Changes to a minibinder against TsaE

The target was the tRNA threonylcarbamoyladenosine biosynthesis protein TsaE from Alphaproteobacteria.

Target sequence: MQVIINSLEELDKFAANIAQKLEAGMAVCLRGDLGAGKTTLSRSLIRHITKNHNLEITSPTFNLVHLYNAPRFKIWHFDLYRLKKAEEVYELGIEDAFNELAIIEWPEIIENILPSNKIDILIEIGENENSRKITMIN

Starting binder sequence: NLSRNLSPRARRAERAYLFAERQFRQLQREARERPDPDNLELAEYAYRFYQRRYDQFMAALEEDARQ

All structures and outcomes below were computational predictions, not laboratory measurements.

Round 1. The changes were R12N+Q23M+L42V+F49V, and predicted binding worsened sharply. In the starting binder, the first parent sequence, Gln23 hydrogen-bonded to the backbone of target Val65, and Arg12 grazed target Glu91. Binder Leu42 rested on target Leu67, Tyr68, Asn69 and Lys74, and binder Phe49 on target Trp76, Gly93 and Asp96. The variant could not be placed reliably, so no single change could be blamed.

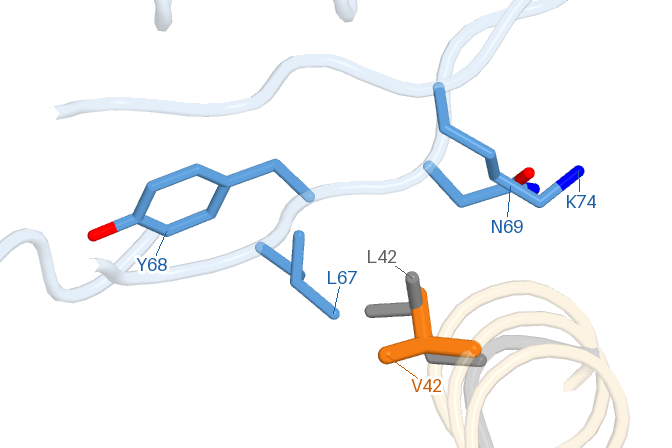
L42V overlaid on the parent's pose near target Leu67, Tyr68, Asn69 and Lys74, with the old side chain gray, the new one orange and target residues blue. Dashes in these pictures mark polar contacts in a single prediction; some don't hold up in repeat predictions, and the text doesn't count them.

Round 2. With A16M+F19W+L27F, the binder was expected to bind far less tightly. In its first helix, Ala16 had touched target Glu91, Phe19 target Val65 and Leu92, and Leu27 target Leu67. All three replacements were larger and may have crowded this face, but no dependable complex emerged to confirm that.

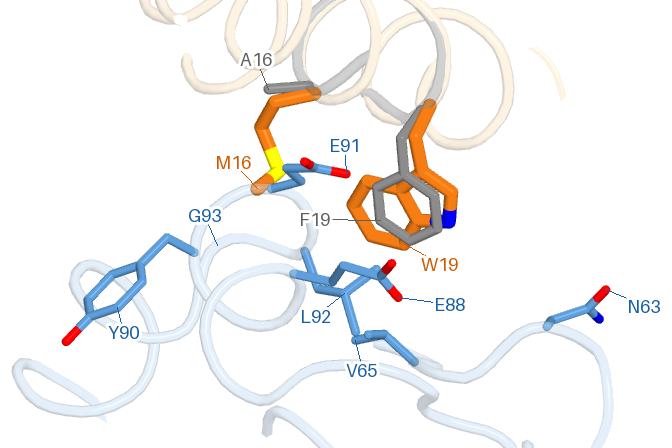
F19W and A16M overlaid on the parent's pose near target Val65, Glu91 and Leu92.

Round 3. E33R+F49V was a predicted improvement for binding. Binder position 33 made no lasting contact before or after. In the second helix, Val49 kept the contacts with target Trp76 and Asp96 but lost Gly93. Binder Arg53 gained a salt bridge to target Asp96, and binder Gln23 now lay against target Leu67. The smaller valine may have let the helices settle closer, though its effect was not isolated. This variant became the parent sequence.

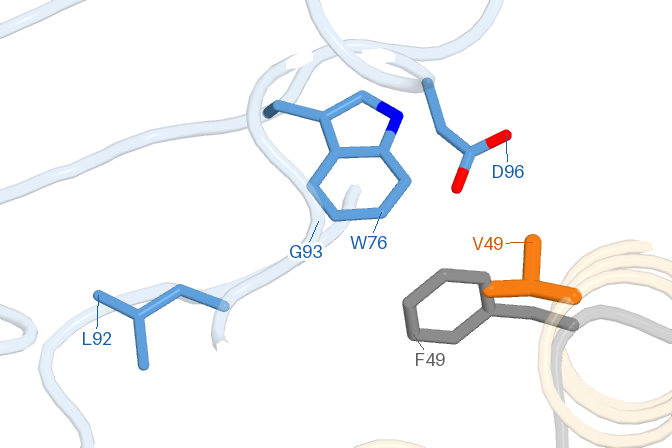
F49V beside target Trp76, Leu92, Gly93 and Asp96.

Round 4. Q23M+L27I+D36T+R48G probably made a better binder, according to the prediction. Binder Met23 reached target Trp76 as well as Leu67, and Ile27 packed against Leu67 where leucine had only brushed it. Greasy side chains plausibly suited this nonpolar patch of the target's strands. Binder positions 36 and 48 had no persistent contacts either way. Binder Glu41 gained a hydrogen bond to target Asn69 but stopped packing on Lys74, and binder Val49 lost target Asp96. All four changes were carried forward.

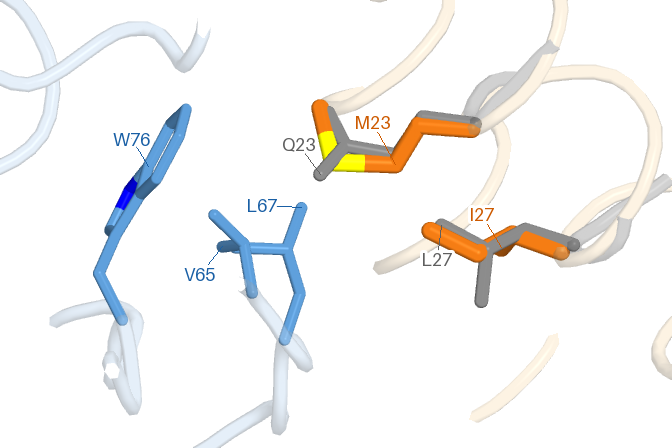
Q23M and L27I beside target Val65, Leu67 and Trp76.

Round 5. The modelled interaction between the target and the R52L+R53L variant suffered badly. Both binder arginines had formed salt bridges with target Asp96, which leucine cannot do. No credible binding arrangement was found, suggesting that this acidic residue needed a positive partner.

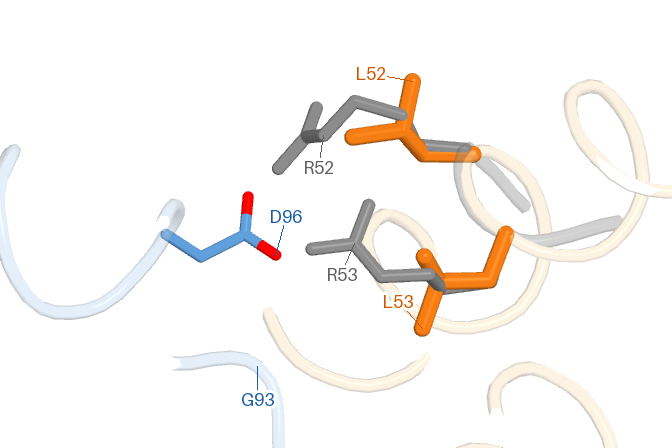
R52L and R53L overlaid on the parent's pose near target Gly93 and Asp96.

Round 6. For D38L+V49Y, predicted binding worsened. Binder Leu38 hydrogen-bonded to target Asn69 through the backbone, replacing the aspartate's bond. Tyr49 touched target Asp96 as well as Trp76, and binder Arg53 gained a hydrogen bond to the backbone of target Tyr90. However, binder Glu41 lost its packing on target Asn69 and its salt bridge to Lys74, and binder Tyr45 lost target Glu100. Those losses apparently outweighed the gains.

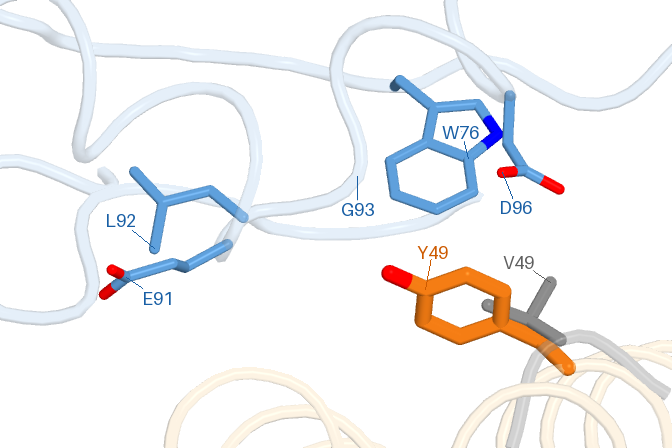
V49Y beside target Trp76, Gly93 and Asp96.

Round 7. With R15Y+I27V+E41Q+Y45W, much weaker binding was expected. The changes removed the charges behind two salt bridges, binder Arg15 to target Glu91 and binder Glu41 to target Lys74, and shortened the side chain facing target Leu67. They also replaced binder Tyr45, which had hydrogen-bonded to target Trp76 and packed against Leu67, Lys74, Trp76 and Glu100. The variant's position was too uncertain to apportion the loss.

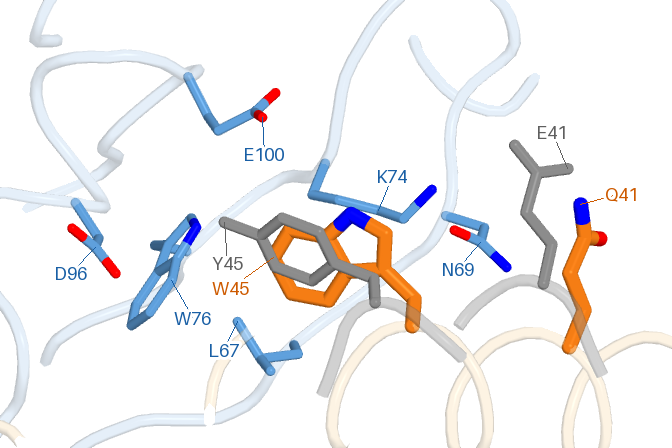
Y45W and E41Q near target Asn69, Lys74, Trp76 and Glu100.

Round 8. Introduced into the parent sequence, R11E+A20L+M23L improved computed binding. Binder Leu20 reached target Gly93, which alanine had not; glycine, lacking a side chain, can leave room for a larger neighbour. Binder Leu23 kept target Leu67 but gave up Trp76, and binder Val49 regained target Asp96. Position 11 of the binder made no stable contact either way. The added packing was a plausible, unisolated cause, and this variant became the parent sequence.

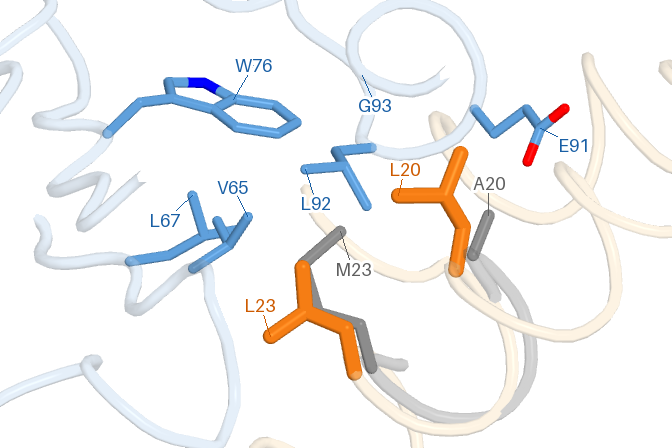
M23L and A20L beside target Leu67, Trp76 and Gly93.

Round 9. L23I+I27V+A46Y+V49E was predicted to give a far worse binder, and it sat differently on the target. Binder Ala46 had only skimmed target Leu67, whereas Tyr46 packed against Val65 and Leu92 and hydrogen-bonded to the Leu92 backbone. Binder Ile23 moved from target Leu67 to Leu92, while Val27 and Glu49 held no contacts. The tyrosine's bulk, or a negative charge placed near target Asp96, may have displaced the binder.

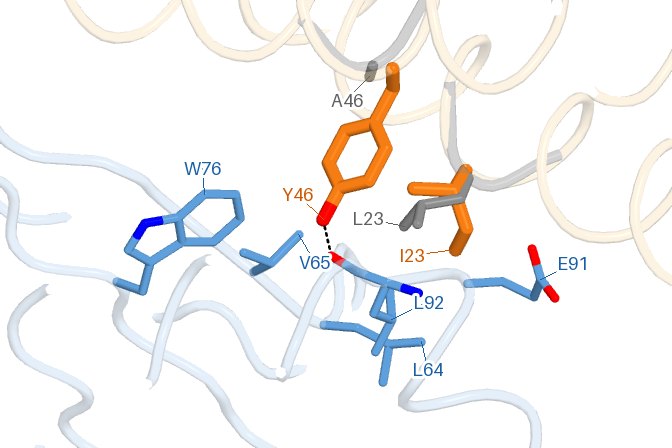
A46Y and L23I near target Val65, Trp76 and Leu92, with the parent superimposed on the variant.

Round 10. The predicted interaction with the R15H+Q26N+Y45D variant suffered severely, and no trustworthy complex was obtained. Histidine, shorter and mostly uncharged, was probably a poor substitute for binder Arg15 opposite target Glu91. Binder Asp45 lacked the ring that had covered target Leu67 and Trp76, and put acid near Glu100. Binder Gln26 had made only glancing contact with target Asn63.

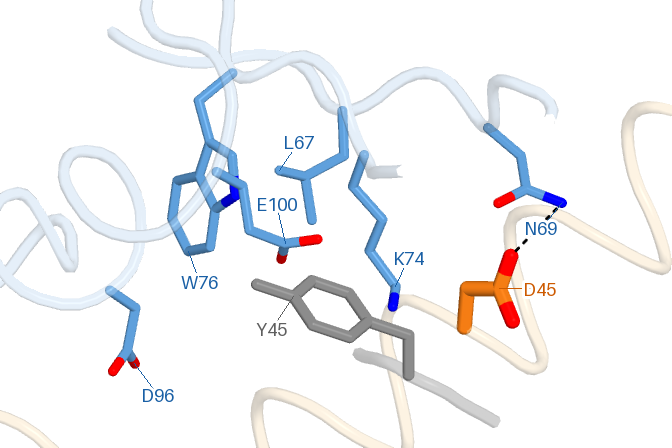
Y45D near target Leu67, Lys74, Trp76 and Glu100.

Round 11. Next came A16N+D38S+L42F+Y45L, and computed binding fell steeply. Binder Ala16 had lain against target Glu91, Asp38 had hydrogen-bonded to target Asn69, and Leu42 and Tyr45 had shared target Leu67 and Lys74. Leucine at 45 could not supply tyrosine's hydrogen bond to target Trp76, but without a reliable placement the cause remained open.

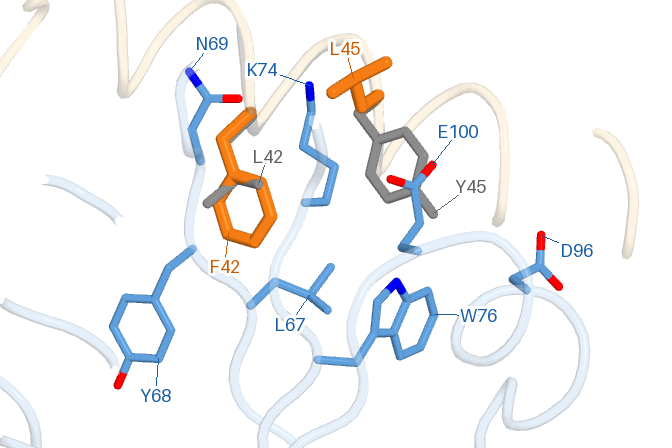
L42F and Y45L overlaid on the parent's pose near target Leu67, Asn69, Lys74 and Trp76.

Round 12. With S3P+L20F+R25E+R53A, the binder was expected to bind less tightly. Binder Phe20 added target Trp76 and Leu92 to its Gly93 contact, but Ala53 lost the salt bridge to target Asp96, and binder Val49 also left Asp96. Binder positions 3 and 25 had no lasting contacts in either form. Extra packing seemingly did not make up for the weaker hold on Asp96.

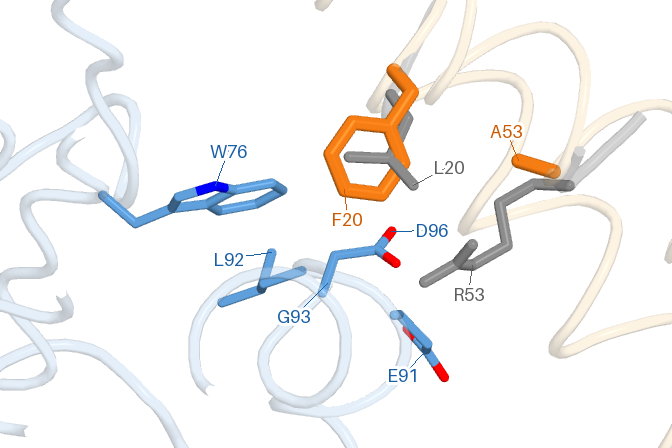
L20F and R53A near target Trp76, Leu92, Gly93 and Asp96.

Round 13. L23F+E41D+Y45F+R52M was a major setback for predicted binding, leaving no well-defined complex. In the binder, Phe23 added bulk opposite target Leu67, Asp41 shortened the reach toward target Asn69 and Lys74, Phe45 lacked the hydroxyl for bonding to target Trp76, and Met52 could not pair its charge with target Asp96, being neutral. Any of these might have contributed.

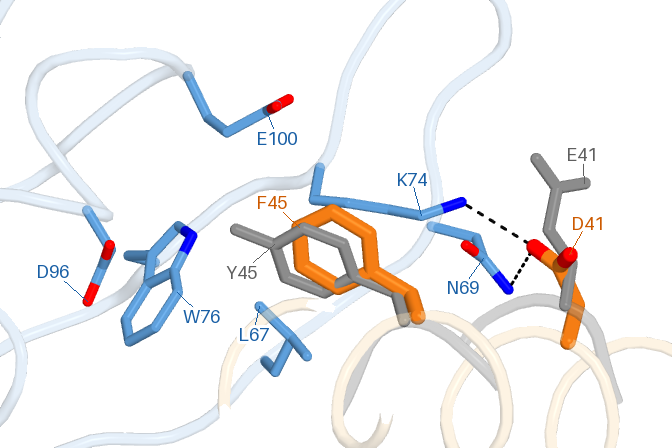
Y45F and E41D near target Asn69, Lys74 and Trp76.

Round 14. R12Y+L42F probably made a much worse binder, as modelled. Binder Tyr12 packed against target Glu91, which arginine had hardly reached, and Phe42 kept the same target neighbours as leucine. Yet binder Glu41 lost its hydrogen bond and packing with target Asn69, and binder Asp38 now bonded to Asn69 through the backbone instead. The larger ring at 42 may have disturbed this polar cluster.

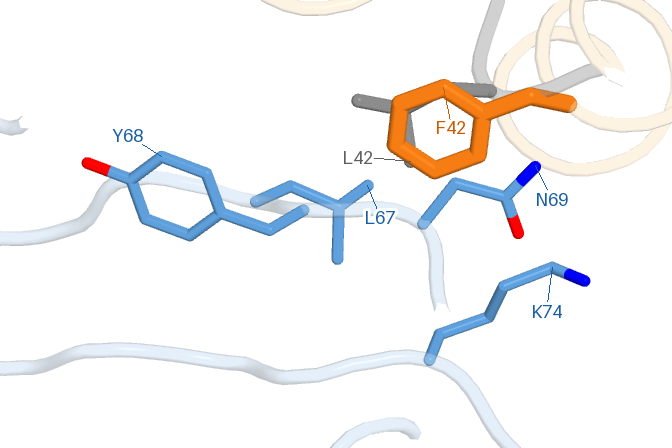
L42F beside target Leu67, Tyr68, Asn69 and Lys74.

Round 15. The computed interaction with the E41Q+R53L variant suffered greatly. Binder Glu41 had engaged target Asn69 and Lys74, and binder Arg53 target Asp96. Neither replacement kept a steady contact, and the binder adopted another orientation. These salt bridges, at opposite ends of the second helix's contact face, had probably helped to position it.

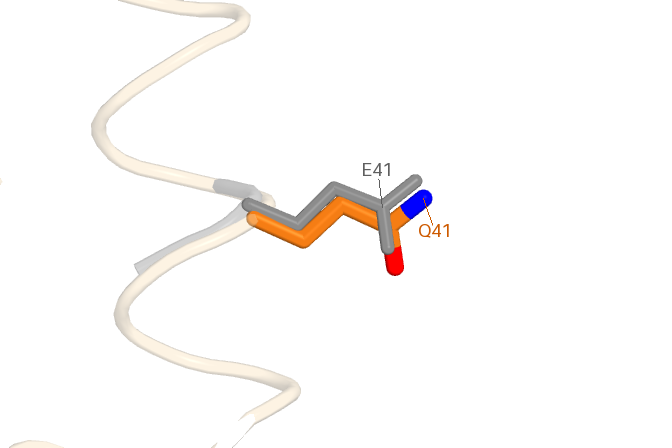
E41Q with the parent superimposed on the variant, and no target residue close enough to be drawn.

Round 16. For L42V+V49H, predicted binding worsened greatly. Binder His49 kept target Trp76 and Asp96 and added a hydrogen bond to Asp96, and binder Asp38 gained packing on target Asn69. The shorter Val42, however, no longer reached target Lys74. Binder Leu20 lost target Gly93, Glu41 its hydrogen bond to target Asn69, and Tyr45 its contact with target Glu100, suggesting a looser overall fit.

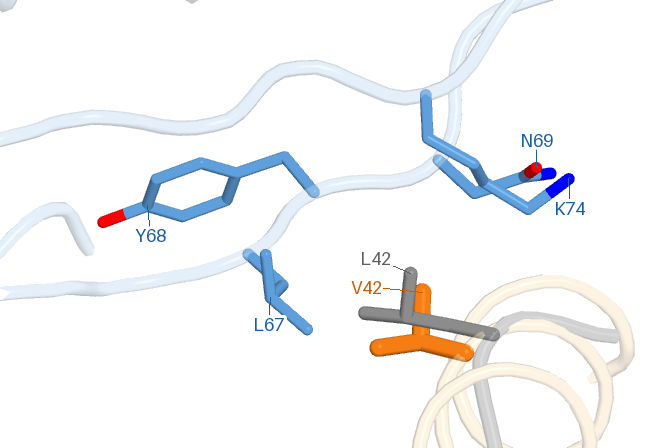
L42V beside target Leu67, Tyr68, Asn69 and Lys74.

The best design was the round 8 variant, carrying R11E+A20L+Q23L+L27I+E33R+D36T+R48G+F49V relative to the start. It was predicted to bind far better than the starting binder, with a confidently modelled interface.

Final binder sequence: NLSRNLSPRAERAERAYLFLERLFRQIQREARRRPTPDNLELAEYAYGVYQRRYDQFMAALEEDARQ

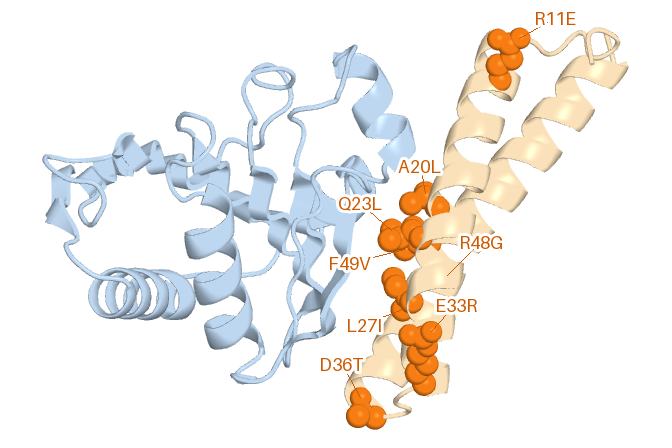
The whole final complex, with the target pale blue, the binder pale orange and side chains that differ from the start as orange spheres.

The predictions favored a nonpolar center flanked by complementary charges, although changes always came in groups and single-position preferences remained inferences. On the binder's first helix, they favored Ala16 against target Glu91, Phe19 on target Val65 and Leu92, Leu20 over target Gly93, and Leu23 and Ile27 on target Leu67. On the second, they favored Leu42 across target Leu67 to Asn69 and Lys74, Tyr45 to pack against and hydrogen-bond to target Trp76, and a compact valine at 49. Around these, binder Arg15 paired with target Glu91, binder Asp38 and Glu41 with target Asn69, Glu41 also with Lys74, and binder Arg52 and Arg53 with target Asp96.

The predictions argued against neutralizing those charges, replacing binder Tyr45, making position 42 larger or smaller, or swapping Val49 for tyrosine, histidine or glutamate. New contacts from bulky rings did not rescue predicted binding when the established salt bridges and hydrogen bonds were lost.